# Reading a nanobody interface on a phage YtkA-like domain

One arginine stands out in this site. It is the only contact residue on a helix, while everything else the nanobody touches lies in loops, and it offers a positive charge for an acidic partner. The target is the YtkA-like domain-containing protein from Cellulophaga phage phiST, and the binder is a single-domain antibody (VHH). Every structure and every outcome here comes from computation; nothing has been measured at the bench.

Target sequence: MRKLILILSFLFISVGFDEVQDIQFVTATIYHAEEDQCNQDPSTTAFMYEIDMNDPYSDRIIAVSRDLLQAFPNESRVKIEGTRYDGIYTVRDKMNGRWTNKIDILINSDMAQGKWYKVKITRID

Starting nanobody sequence: QVQLVESGGGLVQAGGSLRLSCAASGSISNIFNMGWYRQAPGKQRELVAAISDDGRTTYADSVKGRFTISRDNAKNTVYLQMNSLKPGDTAVYYCNLYTDDGDKNVRYWGQGTQVTVSS

Residue numbers run sequentially along each chain and do not follow an antibody numbering scheme.

The distinctive arginine is target R66, and in the starting model binder D100, in CDR3, forms a salt bridge with it. D100 also hydrogen-bonds to target N96 and to the backbone of target G97. Elsewhere in CDR3, binder D103 pairs with target R98, and binder R107 reaches target S43 and T44. CDR1 supplies F32 and N33 against target A46, while CDR2 supplies S52 and T58 against target M48. Each variant below is compared with the reference, meaning the best design so far.

## R107Q

The R107Q variant is likely a looser binder than the reference, according to the predictions. R107 sits near the end of CDR3, where its side chain hydrogen-bonds to target S43 and to the backbone of T44. Glutamine can still hydrogen-bond, but it is shorter and carries no charge. The model gives no reliable placement for it, so the new contacts cannot be read. A plausible reason for the drop is the loss of the positive charge. The starting design remains the reference.

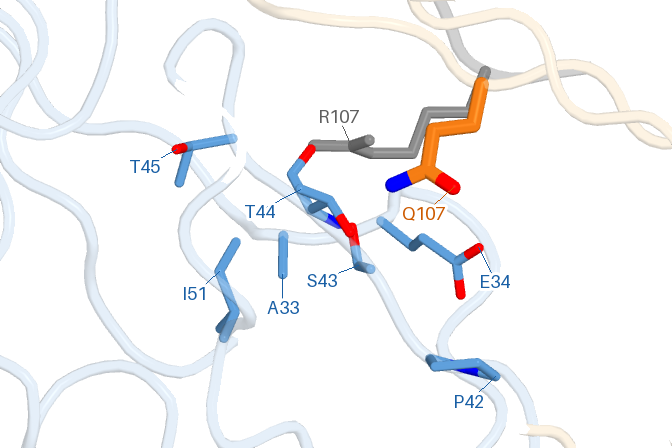
R107Q laid onto the earlier design's pose, with the old side chain in gray, the new one in orange and target residues including P42, S43 and T44 in blue. Dashes in these pictures mark polar contacts in a single prediction; the text counts only contacts that most of the models share.

## R107E

On the matter of R107E, predicted binding suffers. The same arginine, with the same contacts to target S43 and T44, now gives way to an acid. Glutamate reverses the charge, which may suit this patch no better than removing it. Again the interface is not modelled reliably, so this stays an inference. The reference is unchanged.

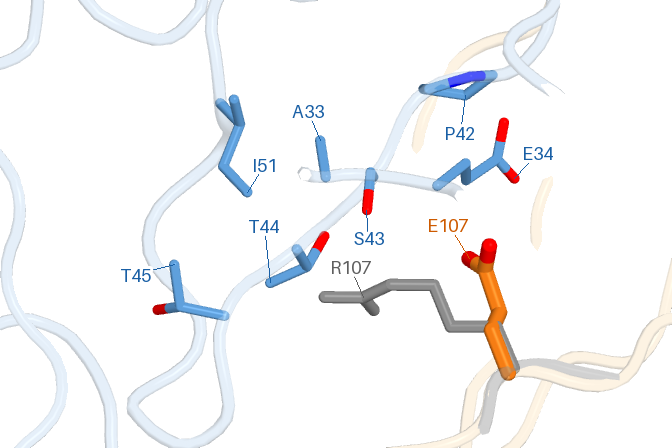
R107E laid onto the earlier design's pose, near target residues P42, S43 and T44.

## D100E and K104P

If D100E and K104P are introduced together, the predicted verdict for binding is impairment. D100 is the CDR3 residue that pairs with target R66 and also contacts N96 and G97; glutamate keeps its charge but is longer. K104, further along the loop, only grazes target N96, and proline there is rigid as well as uncharged. That rigidity may disturb the loop, but neither residue is placed reliably, and the pair cannot be separated. The starting design is kept.

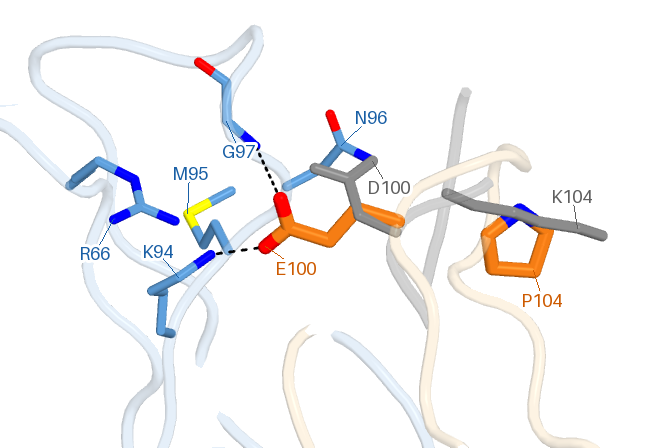
D100E and K104P beside target residues R66, K94, M95, N96 and G97.

## T58I and G102L

The variant carrying T58I and G102L is annotated as affinity-enhancing, a predicted gain of plain size. T58, in CDR2, packs against target M48, and isoleucine keeps that contact. G102, in CDR3, lies at the margin of target N96 and R98, and leucine stays just as peripheral. Binder K104 also gains a salt bridge with target E35. Isoleucine is greasier than threonine, which may suit the methionine, but the two replacements arrive together and the credit cannot be divided. This variant becomes the reference.

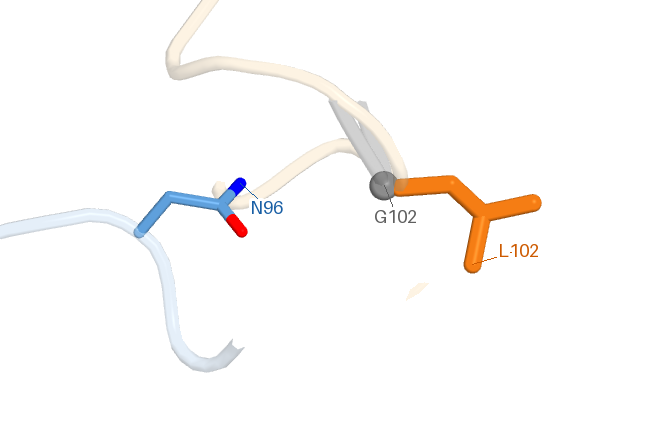
G102L beside target residue N96.

## N33Y and D103I

With N33Y and D103I, the binder is expected to bind more tightly. In CDR1, N33 hydrogen-bonds through its side chain to the backbone of target T45 and packs on A46 and M48; tyrosine instead packs on T44 and M48. In CDR3, D103 has a salt bridge with target R98 and a backbone hydrogen bond to it, and isoleucine keeps only the latter.

Around them, binder Y37 moves from target P42 to D41, where it gains a hydrogen bond, and binder R56 now packs on M48. The salt bridge between binder D53 and target K94 disappears, as does packing of binder Y98 on T45. Tyrosine's larger aromatic surface may help against the methionine, though which replacement matters more is unresolved. Both are carried forward in the new reference.

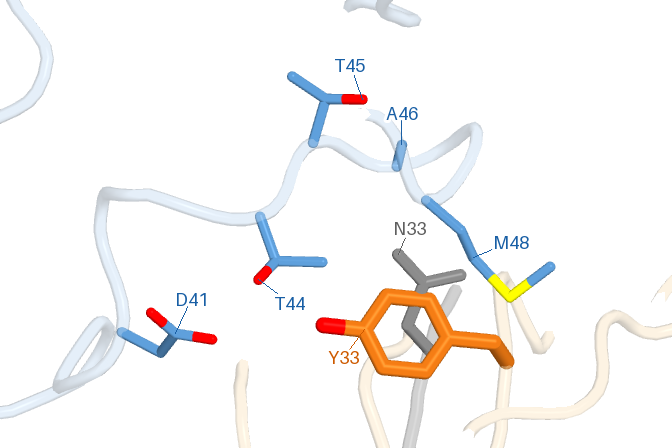
N33Y beside target residues D41, T44, T45, A46 and M48.

## K104E

K104E probably improves binding, and the predicted gain is large. In the reference, K104 touches target N96 through a backbone hydrogen bond. Glutamate keeps that bond and adds packing on target C38, while binder Y98 gains a hydrogen bond to N39. These are modest changes for so large an effect, and the contacts do not fully explain it. A negative charge may simply suit these surroundings better than a positive one, although no new salt bridge appears. As a single replacement, K104E earns the credit itself, and it enters the reference.

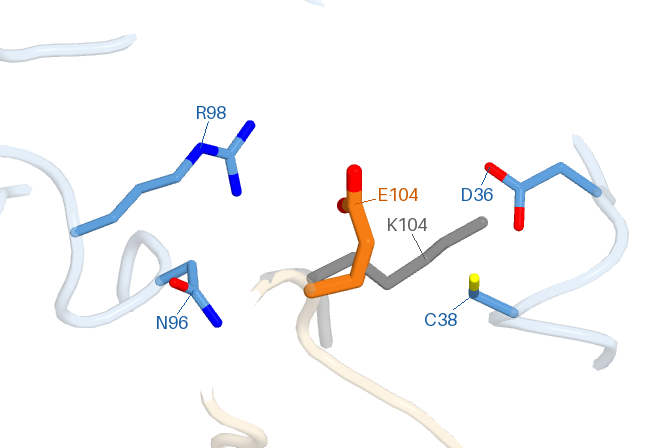
K104E beside target residues D36, C38, N96 and R98.

## Y33I

The Y33I variant is likely a much looser binder than the reference, again by prediction. Y33 packs on target T44 and M48; isoleucine stays on M48 but exchanges T44 for A46. Binder R56 gives up its hydrogen bond to the backbone of F47 and forms a salt bridge with target E75, and binder Y98 loses its bond to N39. Isoleucine is greasy enough for the methionine, so the likelier deficit is the missing aromatic ring. The reference stands.

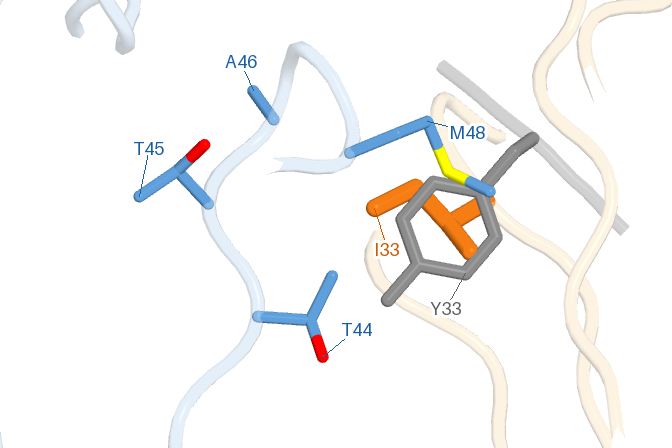
Y33I beside target residues T44, T45, A46 and M48.

## R107W

On the matter of R107W, predicted binding suffers badly. In the current reference, R107 does more than in the starting model: it shares a backbone-to-backbone hydrogen bond with target C38, and its side chain bonds to N39 and to the backbones of D41 and T44 while packing on N39 and D41. Tryptophan keeps the packing, but its only hydrogen bond is to the backbone of C38.

Nearby, binder Y98, N105 and V106 lose contacts with target N39, K94 and C38 respectively. Tryptophan's bulk apparently cannot replace a charged side chain with several hydrogen bonds. The reference is unchanged.

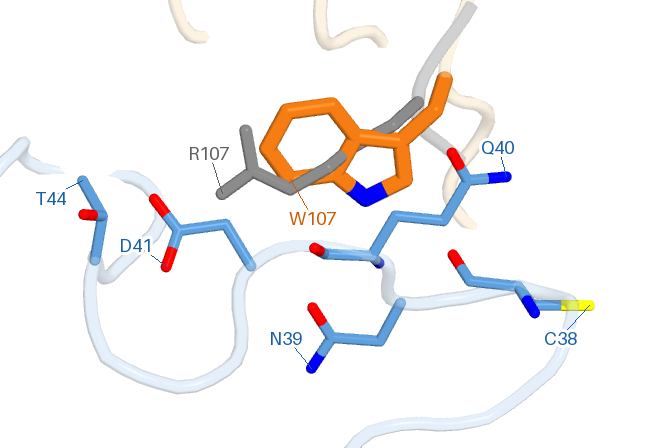
R107W beside target residues C38, N39, Q40, D41 and T44.

## Y33W

If Y33W is introduced, the predicted verdict for binding is strong impairment. Tryptophan keeps an aromatic ring at this CDR1 position, where tyrosine packs on target T44 and M48, but it is larger and lacks the hydroxyl group. Excess size is a reasonable suspicion, though the modelled interface is too uncertain to show it. Tyrosine stays in the reference.

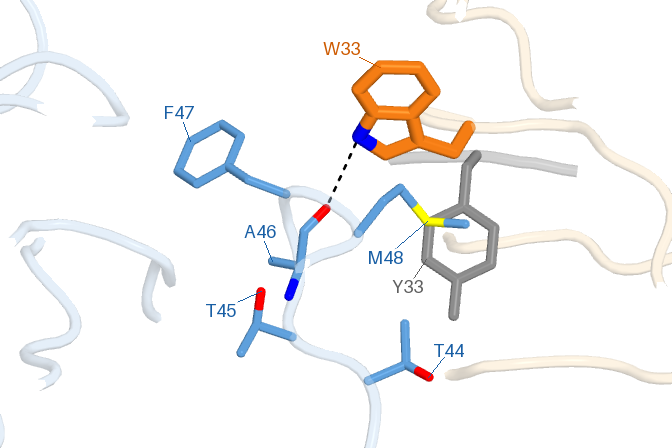
Y33W beside target residues T44, T45, A46, F47 and M48.

## D100E and I103D

The variant with D100E and I103D is annotated as affinity-lowering, a plain predicted loss. E100 keeps the salt bridge with target R66, the packing on N96 and the hydrogen bond to the backbone of G97, but loses the hydrogen bond to N96. D103, the starting residue restored, packs on target R98 and keeps the backbone hydrogen bond, yet the original salt bridge does not return.

Binder Y98 also loses its bond to N39, and binder W109 its packing on Q40. Glutamate's extra length may cost the N96 contact, but the shares of the two replacements remain unknown. The reference holds.

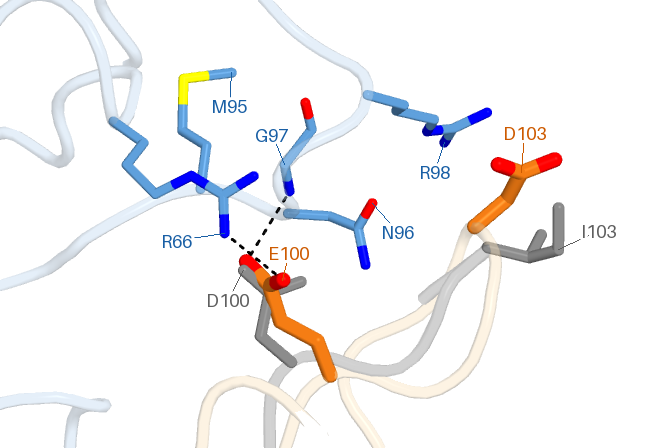
D100E and I103D beside target residues R66, M95, N96, G97 and R98.

## Y33N and D101T

With Y33N and D101T, the binder is expected to bind far less tightly. Asparagine, the starting residue at position 33, regains its hydrogen bond to the backbone of target T45 and packs on M48, but T44 is lost. T101, in CDR3, gains a backbone hydrogen bond to target N96, which D101 only skirts.

Binder Y37 returns from D41 to P42, and binder R56 leaves M48. New packing of binder L47 on E50 and of Y98 on T45 does not compensate in the prediction. The smaller, non-aromatic asparagine may be part of the problem, but D101T is not tested apart from it. Neither replacement is kept.

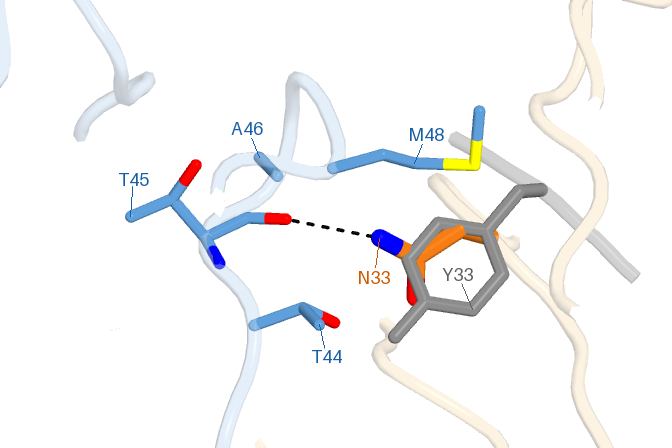
Y33N beside target residues T44, T45, A46 and M48.

## F32I and Y33Q

F32I and Y33Q together probably impair binding, and severely. F32 packs on target A46 and K94, next to Y33 on T44 and M48. The variant removes two neighboring aromatic rings from CDR1, a likely source of the loss, but the model places neither new side chain dependably and the effects cannot be separated. The reference keeps both aromatics.

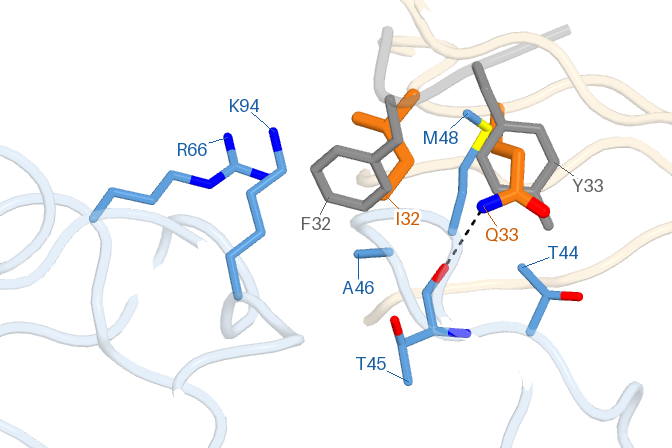
F32I and Y33Q beside target residues T44, T45, A46, M48, R66 and K94.

## A50E

The A50E variant is likely a much looser binder than the reference, in the model's estimate. A50, in CDR2, is a small residue at the edge of target M48. Glutamate is larger and charged, a poor match for a greasy methionine, which may explain the result. No trustworthy arrangement emerges to confirm it. Alanine stays.

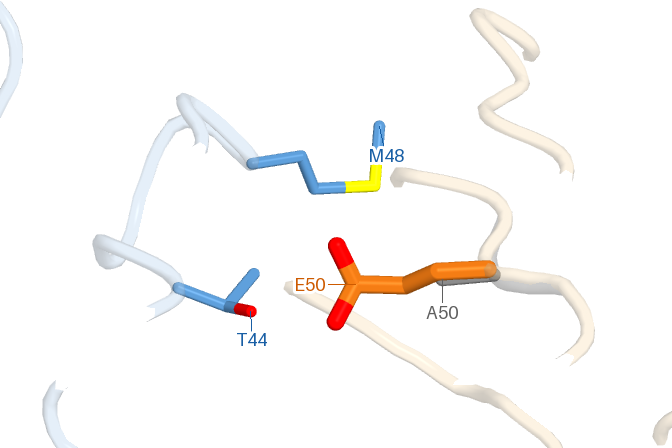
A50E laid onto the earlier design's pose, beside target residues T44 and M48.

## L102F and R107L

On the matter of L102F and R107L, predicted binding suffers heavily. F102 moves from the fringe of target N96 and R98 to pack on G97. L107 retains only packing on N39, giving up every hydrogen bond made by R107.

Binder N105, V106 and W109 also lose contacts with target K94, C38 and Q40. Leucine's lack of charge and polarity is a likely contributor, while the part played by L102F is unclear. The reference is retained.

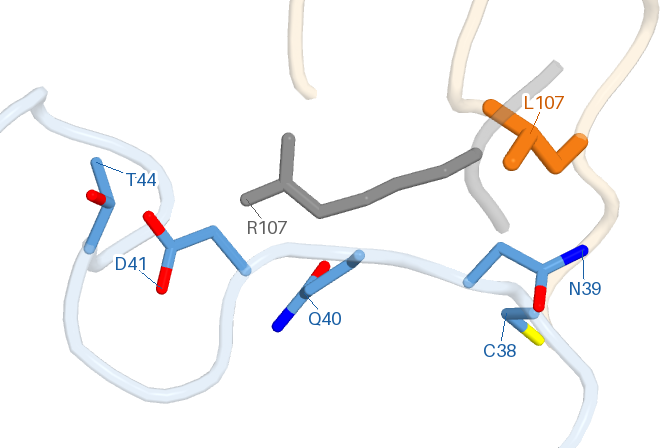
R107L beside target residues C38, N39, Q40, D41 and T44.

## E104Q and R107D

If E104Q and R107D are introduced, the predicted verdict for binding is severe impairment. Q104 preserves both recorded contacts, packing on target C38 and a backbone hydrogen bond to N96. D107 keeps the backbone pairing with C38, but its side chain now bonds only to the backbone of Q40, leaving N39, D41 and T44.

Binder R56 trades its contacts with F47 and M48 for a salt bridge with E75, and binder Y98 loses N39. The short, negative aspartate is a poor stand-in for arginine, though the loss of charge at position 104 may also count. The reference survives unchanged.

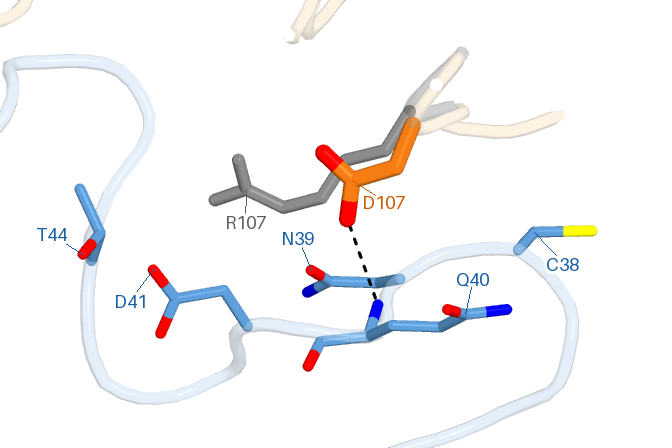
R107D beside target residues C38, N39, Q40, D41 and T44.

## The final design

The best design overall is the K104E variant, which carries N33Y, T58I, G102L, D103I and K104E relative to the start. It is predicted to bind far more tightly than the starting nanobody, and its modelled interface is confident.

Final nanobody sequence: QVQLVESGGGLVQAGGSLRLSCAASGSISNIFYMGWYRQAPGKQRELVAAISDDGRTIYADSVKGRFTISRDNAKNTVYLQMNSLKPGDTAVYYCNLYTDDLIENVRYWGQGTQVTVSS

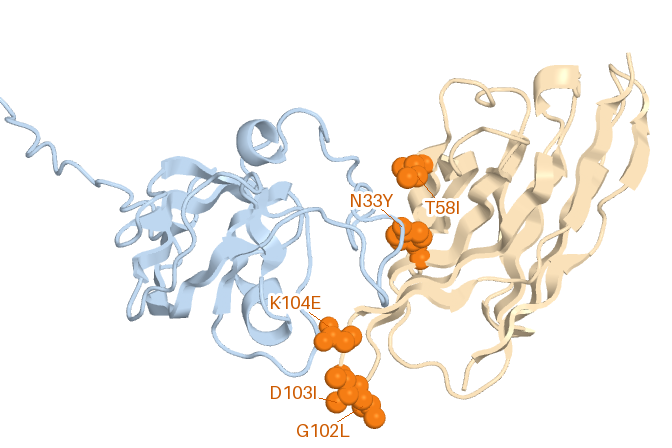
The whole final complex, with the target in pale blue, the binder in pale orange and the side chains that differ from the start as orange spheres.

## What this target wants from a binder

The predictions favor a long, positively charged side chain at binder position 107. Arginine there serves target N39, D41 and T44, and neutral, acidic, greasy and bulky aromatic replacements all fare worse, whether alone or in company.

Position 33 favors tyrosine against target T44 and M48. Isoleucine and tryptophan each fail alone, so neither grease nor an aromatic ring is sufficient; asparagine and glutamine also do poorly, but alongside other changes. Keeping phenylalanine at 32 is prudent, though it is tested only in a pair.

At position 104, glutamate is clearly preferred to lysine, while proline and glutamine are judged only in combinations. Aspartate at 100 remains the safer partner for target R66, since both glutamate variants lose ground, each with a second change. Isoleucine at 58 and 103 and leucine at 102 belong to favored combinations, so their separate worth is open.

Near target M48, the predictions advise against placing a charge at position 50. More broadly, a salt bridge or a new contact is no guarantee of a gain: some variants add them and are still predicted to bind less tightly.